User: What surface of the vesicle-fusing ATPase from an unclassified Rotaria does this 63-residue minibinder cover?

Target: MIYLDNILLIGTTNFLEVIDPALLRPGRIEKVIKIELPNAVARSAIFDIYTKALIRNGALNQDVDINHIINRTEGMTGAHVERIVRLVVHAAMRRDILERDKLDITEEQGEALEVCNRDFIEALSKISI

Starting binder: SNPAVYIIVLGEPESKQEEKRIYRKAVKIIFKMLEELGEDEDPDLREAYLILLDFLFYQLYFN

Predicted starting complex, target first:
């Protein structure tokens, strides 16, 4: 166990009040972040944030064929597009966080989020029925 | 039902870099939980994990 002062406990509950009160005492838990499940309007806003942020931060690899992606998503619902972007972003995040650790890259060498064309290809295949 | 997801941090992070380190660990844990969760096993729990990944994505890359 290498986790010291900032141990991360992640859970979901409908009933926060049933968590052991000893864990909620001052000095035991310093930060509780409650995340409500977003409705459809909030999810659409999240999609807009992801796409704008990816472009603004140069996180799109040069191999991304934008015209192909636009053609493949023609006629899809907003919900389908949101799922595609979520899959793409989660794949890129998995690669940045999990696969970089496997390559023996130190945490101090920075963060290199990059979305590649393969991420879109895989996401489209999972949604294409 | 209106489930909520929580990130519980024991102790106050002393820096933004330490806070992001904690969030990167959270991402690793959540991906492992999703791998262990069957696709049909608990759709609400799966969605809660995915929403938490969306939150962590924002915190790590755009905050």
């Amino acid at each position: 166990m290498i986790y010291l002062d900032n141990i991360l406990l992640i859970g979901t509950t409908n009933f926060l009040e049933v968590i052991d009160p000893a864990l909620l005492r001052p000095g035991r838990i310093e930060k509780v972040i409650k995340i409500e499940l977003p409705n459809a309007v909030a999810r659409s806003a999240i999609f807009d944030i992801y796409t704008k942020a990816l472009i603004r931060n140069g996180a799109l690899n040069q191999d991304v064929d934008i015209n192909h992606i636009i053609n493949r998503t023609e006629g899809m619902t907003g919900a389908h597009v949101e799922r595609i972007v979520r899959l793409v972003v989660h794949a890129a995040m998995r690669r940045d966080i999990l696969e970089r650790d496997k390559l023996d890259i130190t945490e101090e060498q920075g963060e290199a989020l990059e979305v590649c064309n393969r991420d879109f290809i895989e996401a489209l295949s999972k949604i294409s029925i | 039902s209106n489930p909520a997801v929580y990130i519980i941090v024991l102790g106050e992070p002393e820096s933004k870099q330490e806070e992001k380190r904690i969030y990167r660990k959270a991402v690793k844990i959540i991906f492992k939980m999703l791998e262990e969760l069957g696709e049909d096993e608990d759709p609400d729990l799966r969605e809660a994990y995915l929403i938490l990944l969306d939150f962590l994505f924002y915190q790590l890359y755009f905050n």

Reply: The binder's strand pairs with target strands around Leu9 and Ile33, while its two helices cover a helical face including target Tyr50, Met93 and Ile97, bordered by Arg86 and Arg94. These structures are computed models, and every binding outcome is predicted from them, not measured.

User: The first round makes two swaps in the binder, E35D and I51S. Glu35 in its first helix forms a salt bridge with target Arg94, and Ile51 in its second rests on target Leu37 and Pro38. Is predicted binding weaker or stronger?

Reply: Stronger, so this becomes the running best, on which further swaps build. Asp35 keeps the bridge, Ser51 only grazes the target, and binder Phe57 gains contact with target Ala53. Shorter side chains may let the helices settle better, but neither swap can be credited alone.

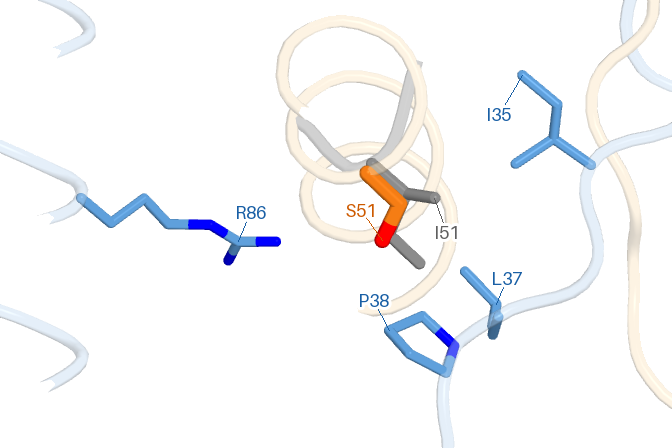
I51S near target Ile35, Leu37, Pro38 and Arg86, with the old side chain gray, the new orange and target residues blue. Throughout, dashed lines are the polar contacts of just the one model drawn; some don't hold up in repeat predictions, and the text doesn't count them.

User: Strand residue Val9 touches target Leu8 and Lys31, and Tyr61 in the second helix hydrogen-bonds to target Asp96. Do V9Q and Y61H strengthen binding?

Reply: No, predicted binding gets weaker. Gln9 loses target Leu8 and a backbone bond to Glu30, while His61 loses the Asp96 bond, perhaps because histidine cannot reach as far.

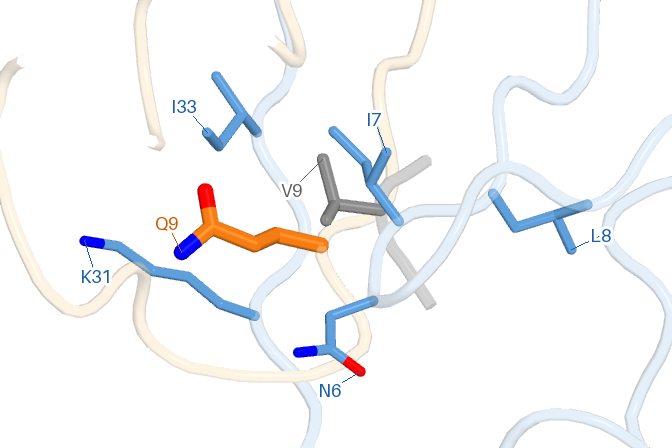
V9Q near target Leu8, Lys31 and Ile33.

User: Is complex formation favoured or disfavoured by D35Q with Y61H, which replace the partners of target Arg94 and Asp96?

Reply: Strongly disfavoured in the prediction, with no reliable placement of the binder. Y61H appears in the previous, milder setback too, so removing the charge facing Arg94 plausibly adds to the damage.

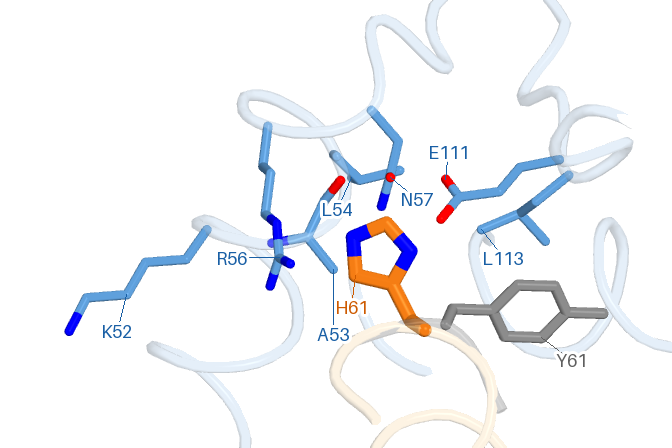
Y61H, overlaid on the earlier design's pose, near target Arg56, Asn57 and Leu113.

User: In the first helix, Gln17 has no lasting target contact and Lys25 leans on target Ile7. Tighter or looser binding after Q17E and K25E?

Reply: Neither, really, as modelled. Glu25 only brushes target Leu4 and Ile7. Binder Arg21 gains a salt bridge to target Asp5 while binder Arg24 loses one to target Asp96, possibly an even trade.

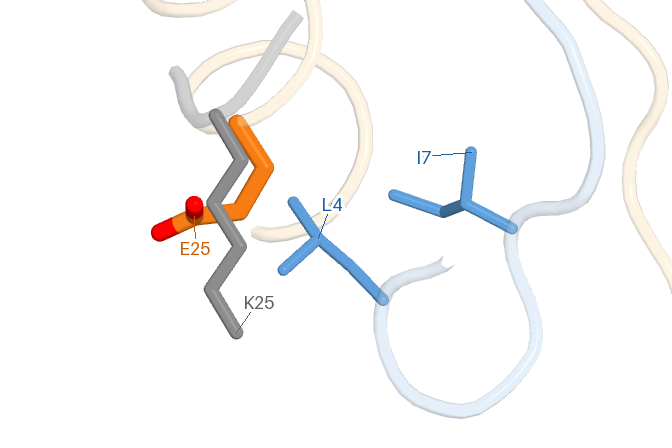
K25E beside target Leu4 and Ile7.

User: Leu60 in the second helix just reaches target Ile97. Does L60I improve recognition of the target?

Reply: No, predicted recognition is about the same. Ile60 is equally peripheral, which probably makes these similar side chains interchangeable.

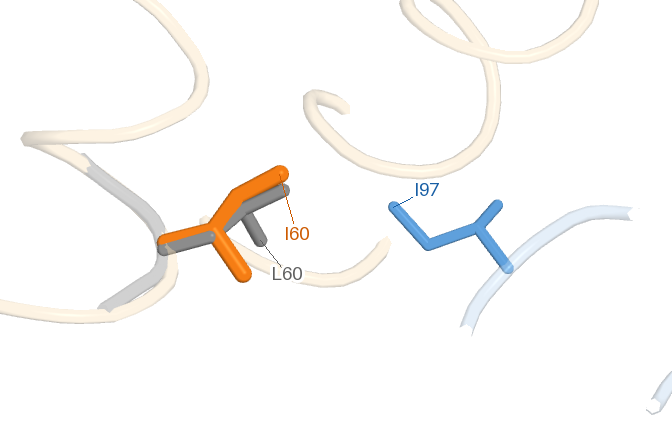
L60I beside target Ile97.

User: Loop residue Gly11 grazes target Arg28 and Glu30, while Arg24 bridges to target Asp96 and lies against Ile97. Do G11V and R24M disrupt association?

Reply: Yes, modelled association suffers. Neither new residue holds a contact, and the binder shifts, losing a backbone bond to target Thr13. The missing charge or a stiffer loop could be responsible.

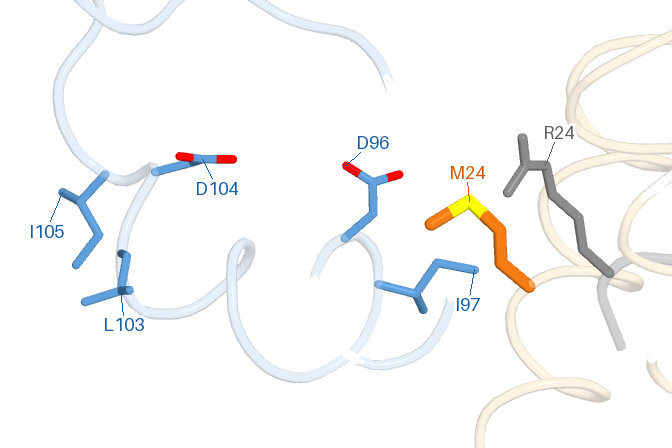
R24M near target Asp96 and Ile97.

User: Phe31 in the first helix sits against target Met93, Arg94 and Leu98. Phe57 in the second nestles among target Tyr50, Ala53, Val89, Met93 and Leu113. Weaker or stronger with F31R and F57L?

Reply: Far weaker by prediction, and no dependable binding arrangement emerges. Arginine likely brings unwelcome charge beside Arg94, and leucine may underfill the hydrophobic pocket, though their effects cannot be separated.

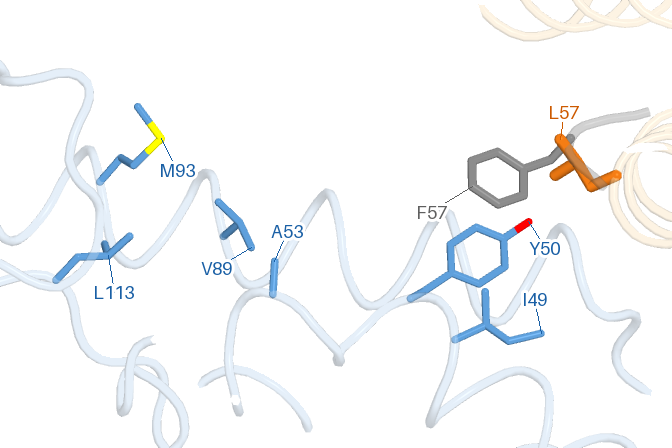
F57L among target Tyr50, Ala53, Val89, Met93 and Leu113.

User: Ala26 in the first helix lightly touches target Ile10. Does A26Y strengthen binding?

Reply: No, computed binding stays about the same. Tyr26 hydrogen-bonds to the backbone of target Asn6 and meets Ile7, but contacts lost with target Glu30, Ile33 and Leu37 may offset that.

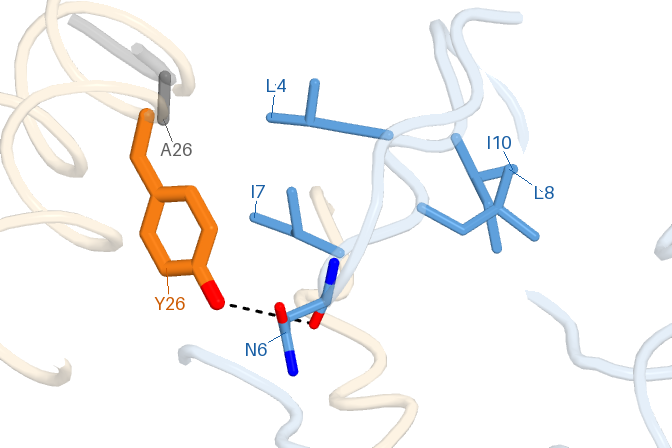
A26Y near target Asn6, Ile7 and Ile10.

User: Strand residue Leu10 rests on target Ile29. Is complex formation favoured or disfavoured by L10M?

Reply: Neither, in the prediction. Met10 lies against target Arg28 instead, so a flexible hydrophobic side chain seems an adequate substitute.

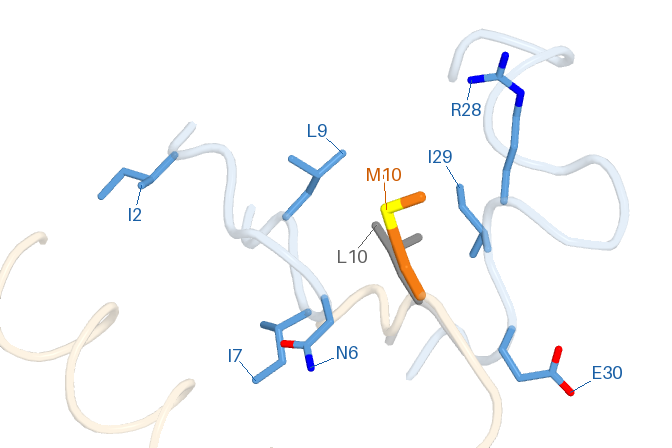
L10M near target Arg28 and Ile29.

User: Glu18 in the first helix skims target Asn6, and Glu47 in the second pairs with target Arg86. Tighter or looser after E18S and E47P?

Reply: Looser, as modelled. Neither replacement keeps a regular contact. Losing the Arg86 salt bridge is a likely cost, and proline may also disturb the helix.

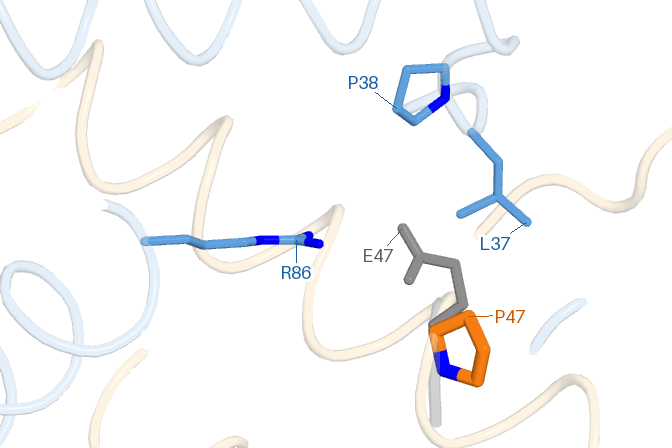
E47P near target Leu37, Pro38 and Arg86.

User: Strand residue Ile8 touches target Ile29, and loop residue Glu12 sits against the like-charged target Glu30. Do I8G and E12P improve recognition?

Reply: No, predicted recognition is essentially unaffected. Gly8 makes a backbone bond with target Leu9, and Pro12 still meets Glu30. Relief of charge repulsion might balance the lost isoleucine packing.

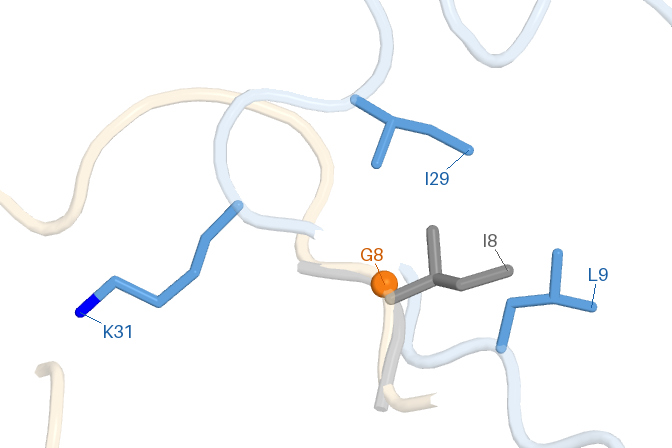
I8G near target Leu9, Ile29 and Lys31.

User: Ile22 in the first helix contacts target Asn6 and Ile7. Does I22M disrupt association?

Reply: No, computed association hardly changes. Met22 only brushes target Ile7 and Leu8, but binder Leu10 gains packing and a backbone bond with that Ile7, which may compensate.

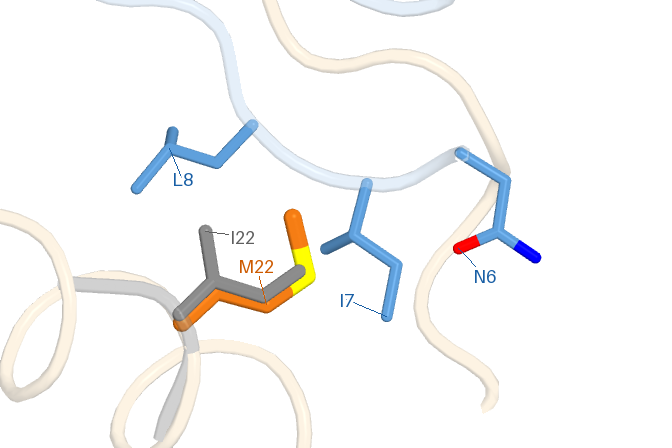
I22M beside target Asn6, Ile7 and Leu8.

User: Val27 in the first helix meets target Met93 and Ile97, while Ser51 grazes the patch around target Leu37 and Arg86. Weaker or stronger with V27A and S51N?

Reply: Neither, by prediction. The binder shifts, Ala27 keeps only Ile97, and Asn51 touches Leu37 and hydrogen-bonds to Arg86. Gains and losses appear to cancel, and the running best still carries just E35D and I51S.

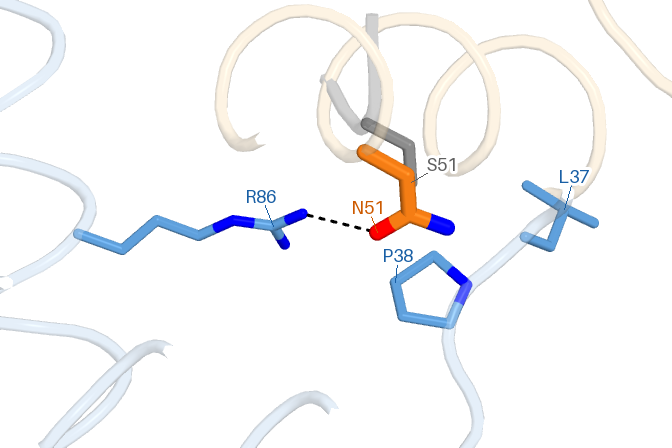
S51N beside target Leu37, Pro38 and Arg86.

User: Leu52 in the second helix lies against target Ile35. Does L52A strengthen binding?

Reply: Yes, it strengthens predicted binding and joins the running best. Ala52 still touches Ile35, while the binder's strand trades some contacts for new ones with target Phe15 and Ile7. Less bulk here probably lets the strand seat better.

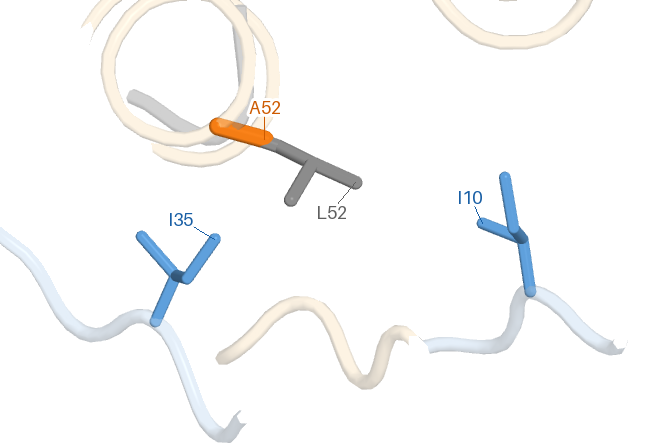
L52A near target Ile10 and Ile35.

User: Glu47 now touches target Leu37 as well as bridging to Arg86, and Leu53, in the same helix, meets target His90 and Met93. Is complex formation favoured or disfavoured by E47I and L53Y?

Reply: Heavily disfavoured in the prediction, with a pose too uncertain to read contacts from. Isoleucine cannot form the salt bridge and tyrosine may crowd the target helix, so either could contribute.

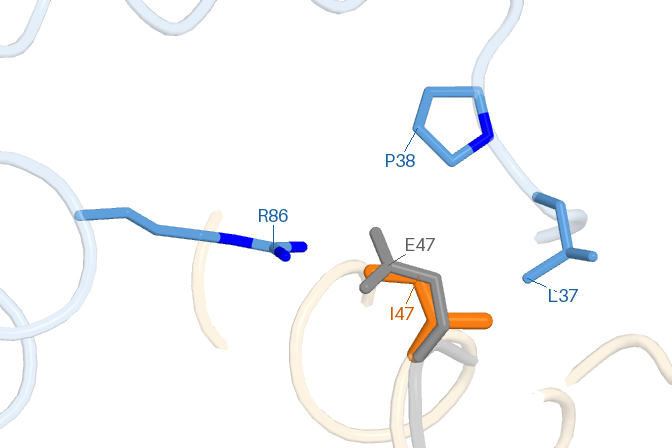
E47I, overlaid on the earlier design's pose, near target Leu37, Pro38 and Arg86.

User: Val9 makes backbone bonds with target Glu30 and Lys31. Leu10 does so with target Asn6 and Ile7, and also touches Arg28 and Ile29. Tighter or looser after V9I and L10H?

Reply: Tighter, as modelled, and both enter the running best. Ile9 loses the Glu30 bond but adds packing against Lys31, while His10 keeps its backbone bonds and gives up Ile29. The larger, strand-friendly isoleucine may help, though the contacts do not clearly explain the gain.

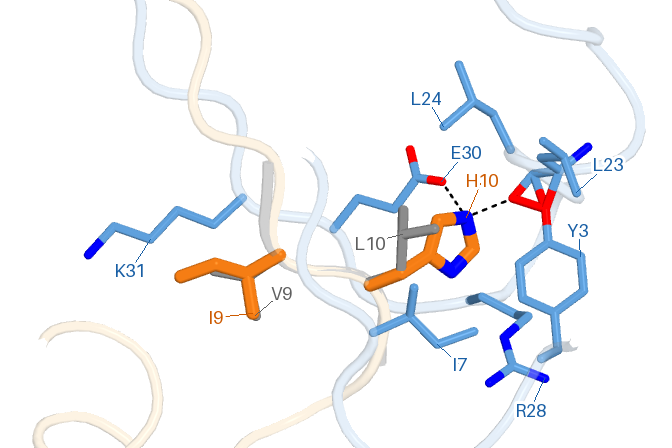
V9I and L10H near target Ile7, Arg28, Glu30 and Lys31.

User: Ile30 in the first helix rests on target Ile10, and Tyr58 in the second on target Ile49. Do I30W and Y58V improve recognition?

Reply: No, predicted recognition worsens sharply. Trp30 meets target Leu9 instead, and although Val58 keeps Ile49, binder Phe57 loses it. Too much bulk at one site or too little at the other may spoil the fit.

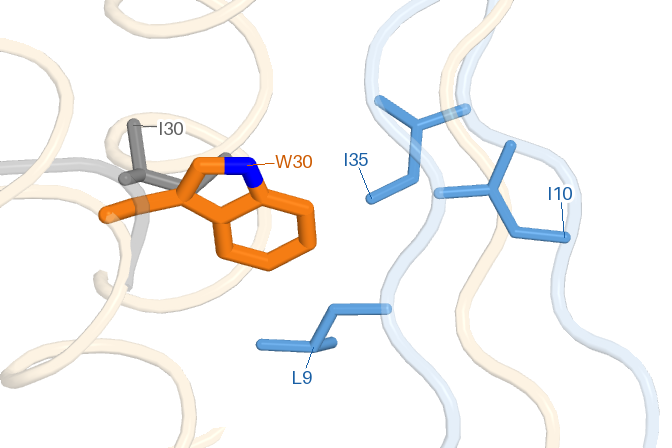
I30W near target Leu9, Ile10 and Ile35.

User: Asp35 pairs with target Arg94, and Phe55 in the second helix covers target Ile33 and Ile35. Do D35Y and F55L disrupt association?

Reply: Yes, modelled association is severely disrupted. Tyr35 finds no stable partner, and Leu55 reaches only target Ile35. This again suggests Arg94 prefers an acidic partner, though the lost aromatic packing may matter too.

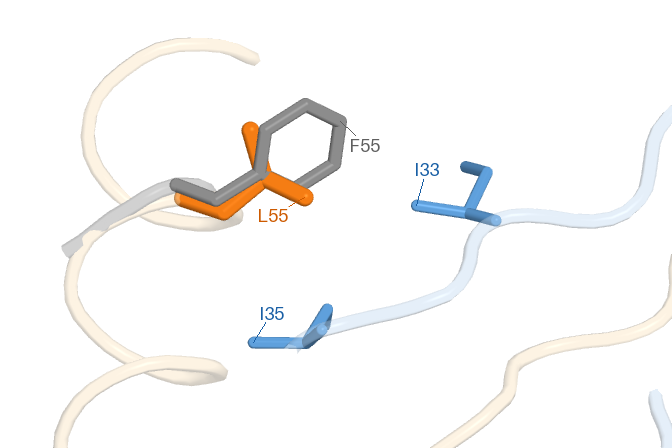
F55L beside target Ile33 and Ile35.

User: Gly11 now has no lasting contact, and Tyr23 in the first helix leans on target Ile33. Weaker or stronger with G11V and Y23S?

Reply: Far weaker, by prediction. Neither new residue engages the target, and the binder's strand loses packing against target Val32 and Ile35. The tyrosine ring may support that region, or the loop may need glycine's flexibility.

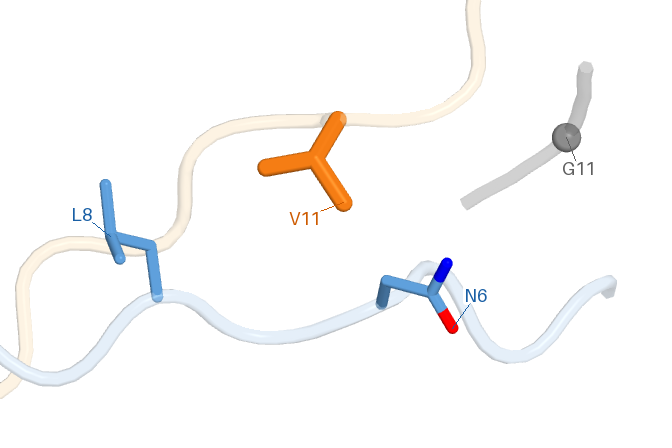
G11V near target Asn6 and Leu8, with the old binder overlaid on the new pose.

User: Which design ranks best overall?

Reply: The one carrying V9I, L10H, E35D, I51S and L52A. It is predicted to bind far better than the start, with a confidently modelled interface.

Its sequence: SNPAVYIIIHGEPESKQEEKRIYRKAVKIIFKMLDELGEDEDPDLREAYLSALDFLFYQLYFN

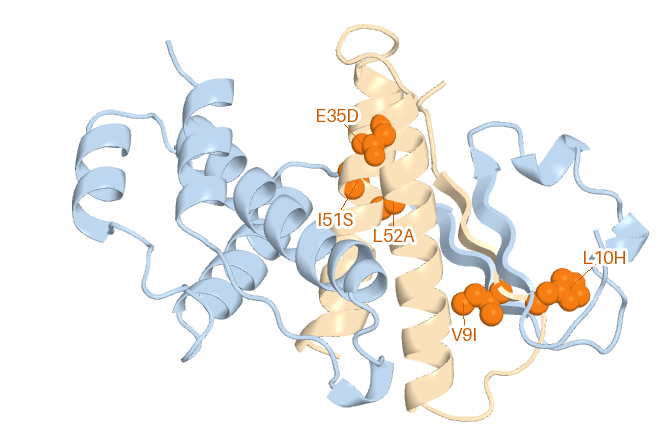
The whole final complex, with the target pale blue, the binder pale orange and side chains that differ from the start as orange spheres.

User: What does this target want from a binder?

Reply: The predictions favour a strand, binder positions 5 to 10, whose backbone pairs with the target's strands. Ile9 with His10 does best among the combinations tried.

They also favour hydrophobic cover from the helices: Phe31 and Phe57 around target Met93, Leu53 by target His90, Tyr23 and Phe55 on target Ile33, Ile30 on target Ile10 and Tyr58 on target Ile49. Around that core, they favour acidic residues at binder positions 35 and 47, facing target Arg94 and Arg86, along with Arg24 near the target's acidic residues and Tyr61 bonding to target Asp96. Small side chains suit binder positions 51 and 52.

The changes to avoid are removing those charges, shrinking the aromatics, enlarging binder positions 30 or 53, and putting valine in place of Gly11. These cautions are inferred from paired swaps, and alanine at 52 is the only predicted gain isolated on its own.